The chemical problem at this site is how to cover a largely helical surface on which aromatic and aliphatic side chains lie among charged ones. Burying the greasy parts pays only if the neighbouring charges keep their water or find partners. The target is a helix-turn-helix domain-containing protein from Alicyclobacillus, possibly a single domain of it, and the binder is a nanobody.

Target sequence: MKQPKLRQLTHRAQNGDQDAIVQIIQRLMPLIKKYSHHNEDDEVELMLWVTQAVRRYKPNTTWGRDELRRWQERSR

Starting nanobody: QVQLVESGGGLVQPGGRLRLSCAASGFRTIAPTMQWYRQSPGTERELVAAIDVLLGTTDYGDSVKGRFTISRDNAKTTVYLEMNSLKPEDTATYYCSAEYRDRLYWGRGTQVTVSS

Predicted structure:
């Protein structure tokens, strides 16, 4: 049986499906462990980043401009 | 100490090609999102391209879509910008940026000049 694509899981998570966010983290856990060098605090930091990124994901191509604006507004 | 260092800029003729690199160091973990911006004198800094390595998404400025490609070497934490079909309007200082631990970091920039 095919696993859902990461994009499909992201849309489900944005619509309130908590199982989708768990599946995203599980799918990304090998990368998270690799880039945190198996440090538990860094693993938590990357997992938090993933949950926030899923919340901010937009299906169109303006995501990068939205990120710059977000940072500029935080600096004010 | 976090550092972003751009390279690969230079002088090129219209229609030419360049590849920019951004070497990232000093991050304890990978910075999941990295970006290229550019700025010409008298203008505001504008998005050129963005990449998110964990979610696998990219974004491009409208004026460069179809001509520029952002990519990332996960093994080296290096981000690339492949620029094709360059136009005089692409002349600018190109900056690499990254979000890391609630801060936005910038490199010093690399100059790209497209002129005959």
């Amino acid at each position: 049986m095919k696993q859902p694509k990461l994009r499909q899981l992201t849309h489900r998570a944005q619509n309130g499906d908590q199982d989708a966010i768990v599946q995203i983290i599980q799918r990304l856990m090998p990368l998270i462990k690799k880039y945190s060098h198996h440090n538990e605090d860094d693993e938590v930091e990357l997992m938090l980043w993933v949950t926030q990124a899923v919340r901010r994901y937009k299906p169109n191509t303006t995501w990068g401009r939205d990120e710059l604006r977000r940072w500029q507004e935080r600096s004010r | 100490q976090v550092q972003l260092v751009e390279s690969g800029g230079g002088l090129v003729q219209p229609g030419g090609r360049l590849r920019l690199s951004c070497a990232a160091s000093g991050f304890r973990t990978i910075a999941p999102t990295m970006q290229w911006y550019r700025q010409s004198p008298g203008t505001e800094r504008e998005l050129v391209a963005a990449i998110d390595v964990l979610l696998g998404t990219t974004d491009y400025g409208d004026s460069v879509k179809g001509r520029f490609t952002i990519s990332r070497d996960n093994a080296k934490t290096t981000v690339y910008l492949e620029m094709n079909s360059l136009k005089p309007e692409d002349t600018a200082t190109y900056y690499c940026s990254a979000e890391y631990r609630d801060r936005l970091y910038w490199g010093r920039g690399t100059q790209v000049t497209v002129s005959s």

Nothing here is measured: the structures are predicted, and the effect of each substitution is inferred from how a model rates the interface. Numbering runs sequentially along each chain, without an antibody scheme. Each mutant is made from, and compared with, the best design so far, which I call the template.

The first mutant, D to N at position 102, is expected to make little difference. In the template this CDR3 aspartate forms a salt bridge with the target's R74, and asparagine keeps the shape without the charge. The model cannot place the mutant reliably, but the result suggests that this charge pair contributes little. The template stays.

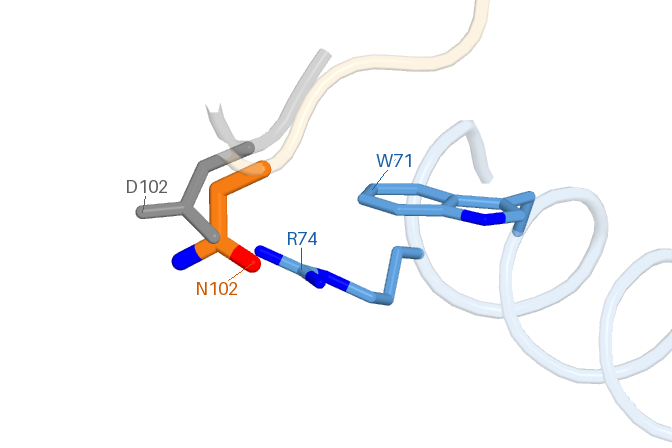
D to N at position 102 beside the target's W71 and R74, with the old side chain gray, the new one orange and target residues blue. These views use one predicted model apiece and draw its polar contacts as dashes; the text follows the consensus of the predictions, so the two can differ.

L to I at position 54, in CDR2, is expected to hurt. The leucine rests against the target's L31 and W49. Isoleucine is just as greasy but branches nearer the backbone, so shape may matter here, although the mutant's binding mode is too uncertain to confirm that.

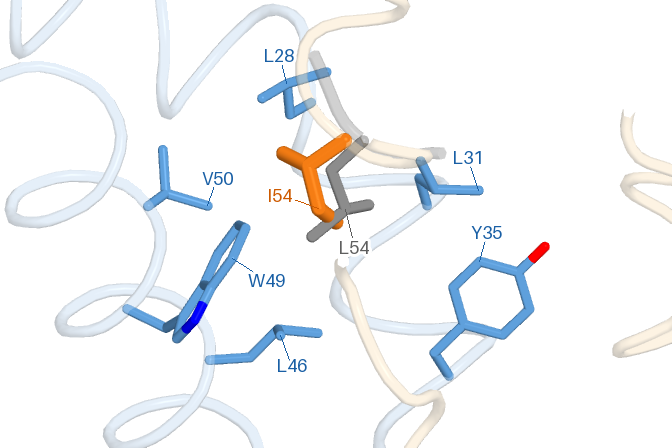
L to I at position 54, with the target's L31, Y35 and W49.

Combining I to M at position 30 with R to Y at position 103 is also expected to hurt. The binder's I30, in CDR1, lies against the target's Y35, while its R103 only grazes the target's W71. Flexible methionine might sit less snugly on the ring, but without a trustworthy structure neither substitution can be singled out.

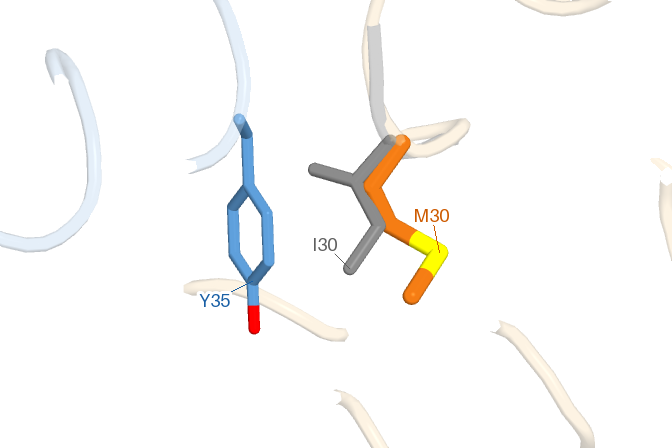
I to M at position 30, with the target's Y35.

With P to V at position 32 and E to F at position 99, the expectation is again harm. The proline stiffens CDR1 and touches the target's W49. The glutamate, in CDR3, pairs with the target's R70 and hydrogen bonds to its W71, though it also lies near the like charge of its E67. Phenylalanine would remove both attraction and repulsion while adding bulk; the model does not resolve where it goes.

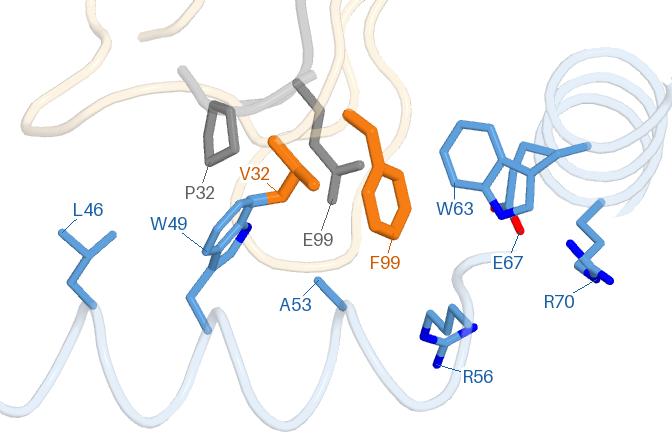
P to V at position 32 and E to F at position 99, with the target's W49, E67 and R70.

T to I at position 33, together with L to S at position 55, is expected to hurt. The threonine contacts the target's W63 and the leucine its A53. Serine offers much less nonpolar surface, a plausible cost, but the isoleucine could also be responsible, and this mutant has no dependable structure.

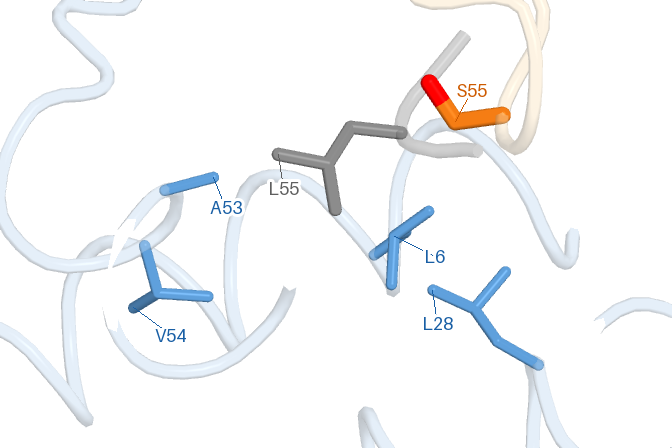
L to S at position 55, with the target's A53 and V54.

The next mutant carries T to S at position 29 and P to L at position 32, and the pair is expected to hurt. The binder's T29 leans on the target's Y35 and D42, and its P32 on the target's W49. The new arrangement is uncertain. Both mutants that replace this proline fare worse, which fits a role in shaping CDR1, but each carries another substitution.

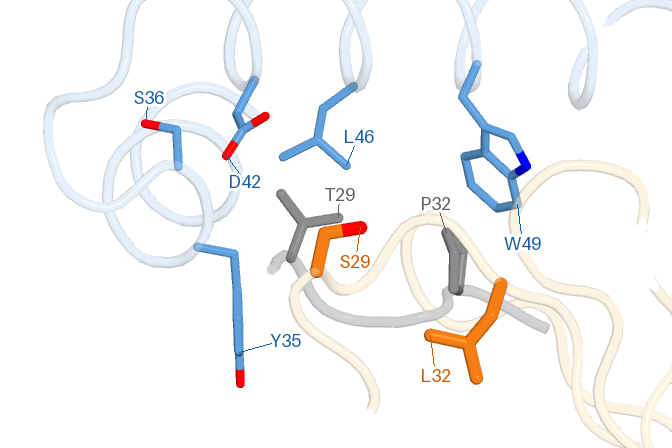
T to S at position 29 and P to L at position 32, with the target's Y35, D42 and W49.

On its own, L to D at position 104 is expected to hurt. This CDR3 leucine covers part of the target's W71. No reliable complex emerges, but a carboxylate is costly to strip of water and would be a poor replacement against an indole ring.

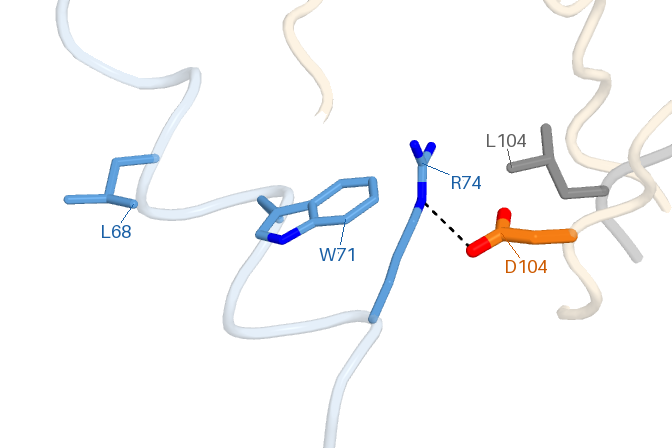
L to D at position 104, with the target's L68, W71 and R74.

L to D at position 54 with R to V at position 101 is likewise expected to hurt. One substitution brings a charge to the target's nonpolar L31 and W49; the other removes the arginine that forms salt bridges with its D42 and E45. Either could account for the result, and the model cannot settle on a placement. The starting design is still the template.

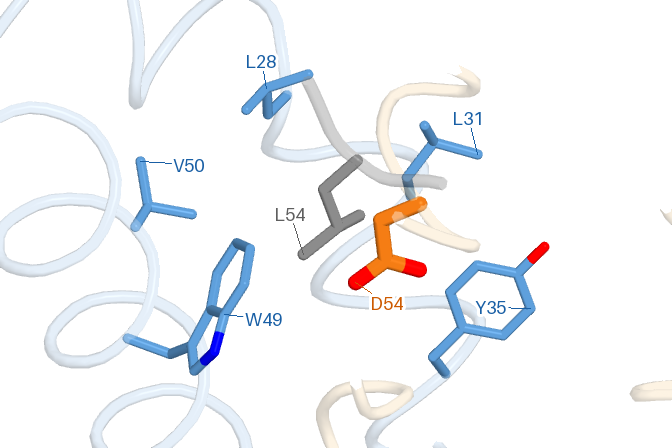
L to D at position 54, with the mutant laid onto the earlier design's pose beside the target's L31 and W49.

T to M at position 33 and L to F at position 54 are together expected to help. Methionine keeps the threonine's contact with the target's W63 and extends to its W49 and Y57. Phenylalanine keeps the target's L31 and W49 and adds its I32, Y35, L46 and V50. Nearby, the binder's L55 picks up the target's V54. I read this as fuller coverage of a hydrophobic patch, where a flat ring may fit better than isoleucine or aspartate, though the methionine may share the credit. This mutant becomes the template.

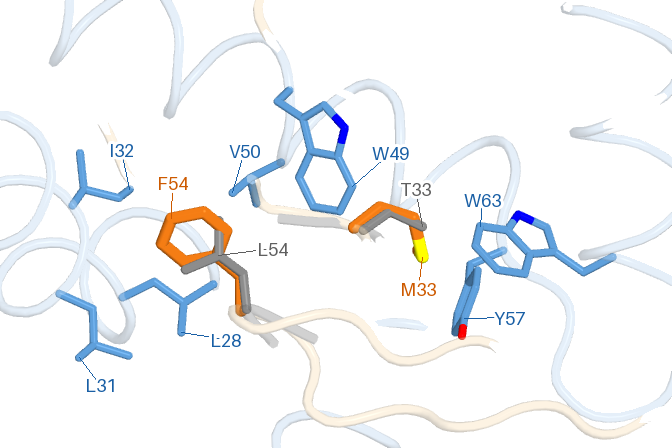
T to M at position 33 and L to F at position 54, with the target's L31, I32, W49, V50, Y57 and W63.

L to R at position 55 is expected to hurt badly. The leucine now nestles against the target's A53, V54 and Y57, where a charged guanidinium would probably lose water without adequate compensation. That inference rests on the template, since the mutant cannot be positioned with confidence.

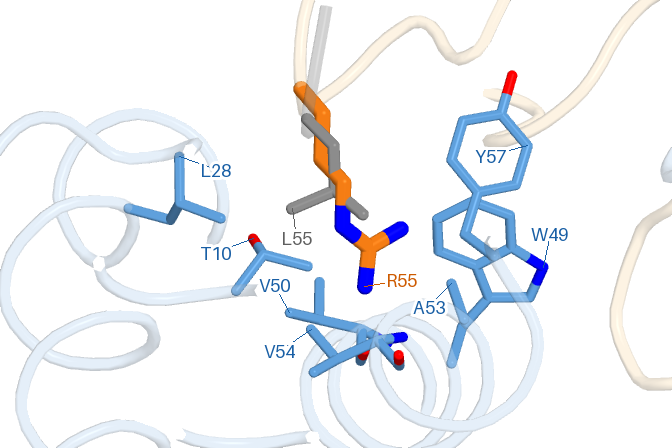
L to R at position 55, with the mutant laid onto the earlier design's pose beside the target's A53, V54 and Y57.

D to E at position 52, in CDR2, is expected to help a great deal. Aspartate merely touches the target's W49, whereas glutamate hydrogen bonds to it, presumably because the extra methylene brings the carboxylate within reach of the indole NH. The binder's E99 gives up its own hydrogen bond to that tryptophan, and its D59 gains one to the backbone of the target's W63, so the benefit may include a broader reseating. The substitution is carried into the new template.

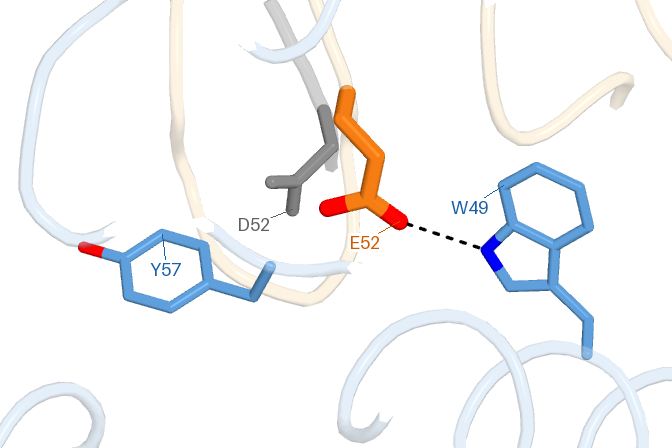
D to E at position 52, with the target's W49 and Y57.

Pairing L to T at position 55 with R to N at position 101 is expected to hurt severely. Threonine leaves the target's A53, V54 and Y57 and only brushes its L6. Asparagine loses the salt bridge to the target's D42 and scarcely reaches its E45. The hydrogen bond from the binder's E52 to the target's W49 also disappears. Blame cannot be divided, but serine, arginine and threonine at position 55 all accompany worse results, consistent with a need for nonpolar bulk.

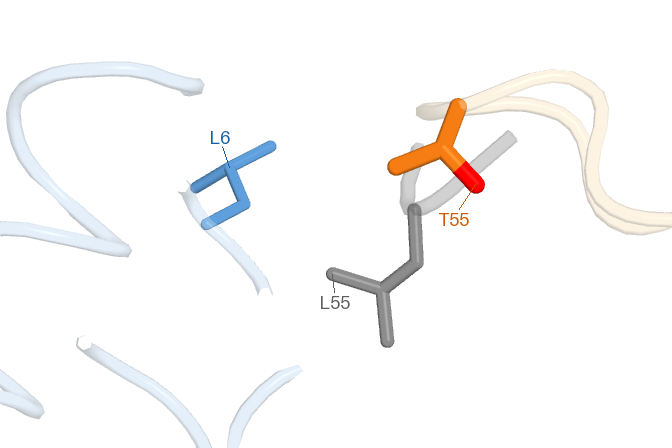
L to T at position 55, with the old binder laid onto the new pose beside the target's L6.

D to E at position 59 with E to T at position 99 is expected to help. The CDR2 aspartate already hydrogen bonds to the backbone of the target's W63 and G64. Glutamate keeps those bonds and reaches the target's R65, making both a backbone hydrogen bond and a salt bridge. At position 99, threonine surrenders salt bridges to the target's R56 and R70 and the contact with its W71, but stays against its W49 and replaces repulsion from its E67 with a hydrogen bond. Longer reach and relief of like charges are both plausible contributors, and the template takes both substitutions.

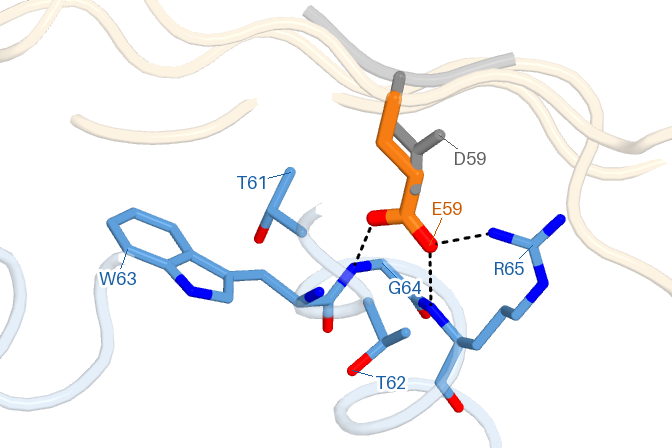
D to E at position 59, with the target's T61, T62, W63, G64 and R65.

T to G at position 99 plus L to K at position 104 is expected to do considerable harm. The threonine touches the target's W49 and E67, and the leucine its E67 and W71; neither replacement holds a lasting contact. Glycine may loosen CDR3, and lysine, despite the acid nearby, may prefer solvent to the tryptophan. The latter would agree with the aspartate result at position 104.

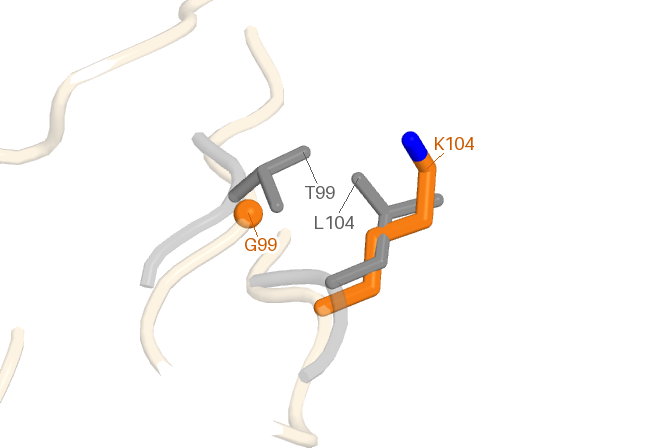
T to G at position 99 and L to K at position 104, with the old binder laid onto the new pose and no target residue close enough to draw.

For I to R at position 30 with E to D at position 59, the expected harm is large. The isoleucine lies on the target's Y35, with a hydrogen bond between their backbones, and the glutamate grips the target's loop and helix start from T61 to R65. Shortening the acid could cost that reach, while arginine brings charge to a nonpolar contact. The mutant's structure is too uncertain to tell.

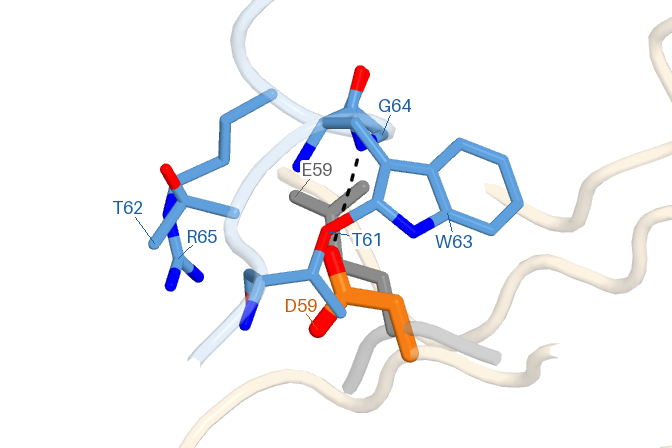
E to D at position 59, with the target's T61 to R65.

R to Y at position 28, also combined with E to D at position 59, is expected to hurt greatly. The CDR1 arginine forms a salt bridge with the target's D42 and hydrogen bonds through its backbone to the target's H37; tyrosine hardly meets either. Aspartate retains the backbone bond to the target's W63 but loses those to its G64 and R65, along with the salt bridge. Both reversions to aspartate fare poorly, which supports the longer acid without isolating its effect.

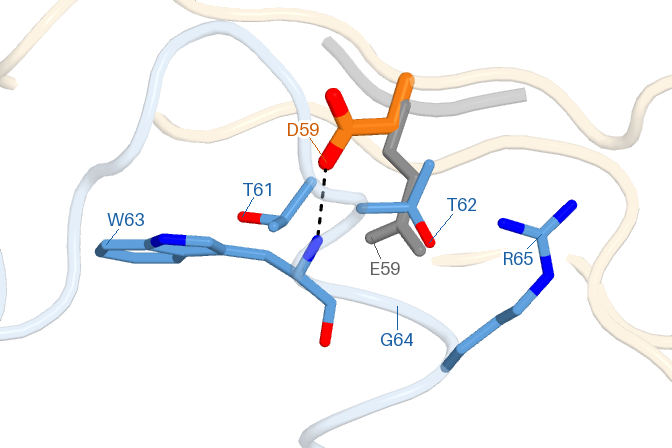
E to D at position 59, beside the target's T61, T62, W63, G64 and R65.

A to P at position 31 and T to E at position 57 are jointly expected to help. Neither alanine nor proline makes steady contact with the target, so any benefit there would be indirect, perhaps a stiffer CDR1. The glutamate preserves the threonine's contact with the target's Y57, and also lies against its M1 and hydrogen bonds to that residue's backbone. The binder's L55 shifts from the target's Y57 to its M1, and the binder's T99 loses its hydrogen bond to the target's E67. The pair is carried forward, though contacts with a potentially mobile chain end deserve caution.

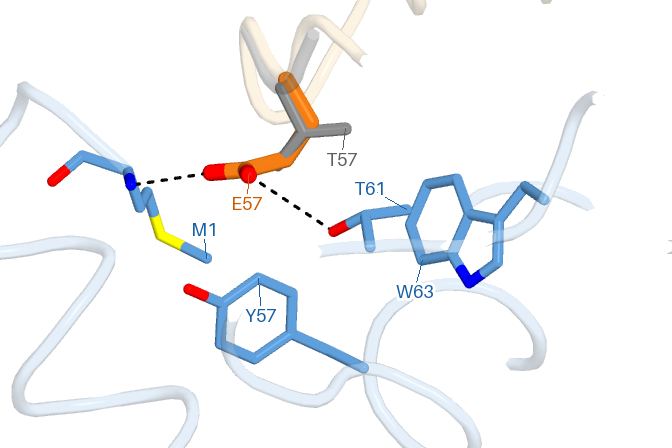
T to E at position 57, with the target's M1 and Y57.

A to W at position 50 with D to E at position 102 is expected to hurt substantially. Alanine hardly contacts the target's G64, whereas tryptophan reaches its Y57 and W63. Glutamate keeps the backbone hydrogen bond to the target's R74 and adds a salt bridge to its R56. These gains do not explain the result. The large ring may unsettle its neighbours, since the binder's M33, L47 and L55 lose contact with the target's E67, R65 and M1, respectively.

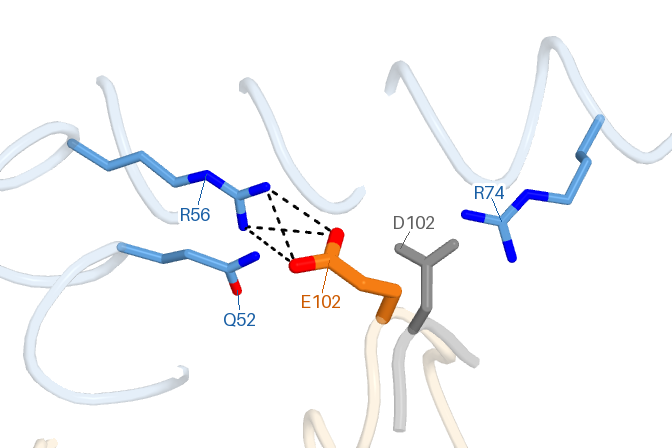
D to E at position 102, with the target's Q52, R56 and R74.

The best design overall is therefore the template carrying P31, M33, E52, F54, E57, E59 and T99. Its interface is confidently modelled, and it is predicted to be a far better binder than the start.

Final nanobody: QVQLVESGGGLVQPGGRLRLSCAASGFRTIPPMMQWYRQSPGTERELVAAIEVFLGETEYGDSVKGRFTISRDNAKTTVYLEMNSLKPEDTATYYCSATYRDRLYWGRGTQVTVSS

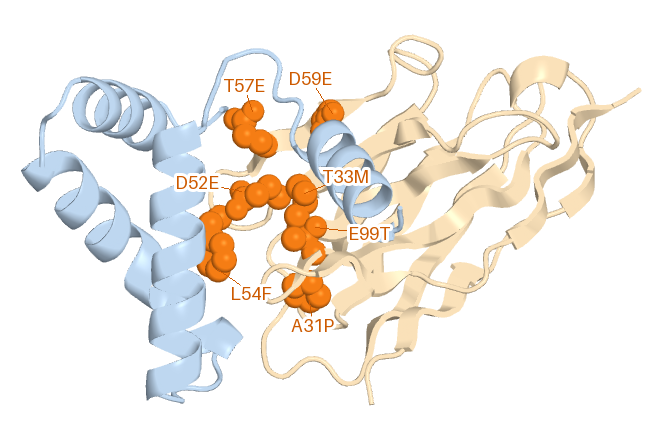
The whole final complex, with the target pale blue, the binder pale orange and the side chains that differ from the start as orange spheres.

What the predictions favor against this target is a hydrophobic centre held by polar groups of the right length. At the centre, they favor an aromatic ring at binder position 54 for the patch around the target's L31, Y35 and W49, methionine at 33 against the target's W49 and W63, and leucines at 55 and 104 for its A53 and V54 and its W71. Glutamate at binder position 52, bonded to the target's W49, has the clearest support because its gain comes from a lone substitution. Glutamates at 59 and 57, reaching the target's W63 to R65 and its M1, are favored as members of pairs, as are a small neutral threonine at 99 and proline at 31.

The predictions also favor keeping the binder's I30 and P32 on the target's aromatic rings and its R28 and R101 facing the target's D42 and E45, although none is tested alone. They argue against charged or small polar side chains at binder positions 55 and 104, isoleucine or aspartate at 54, shortening the acids at 52 and 59, and probably a bulky ring at 50, even where it adds contacts.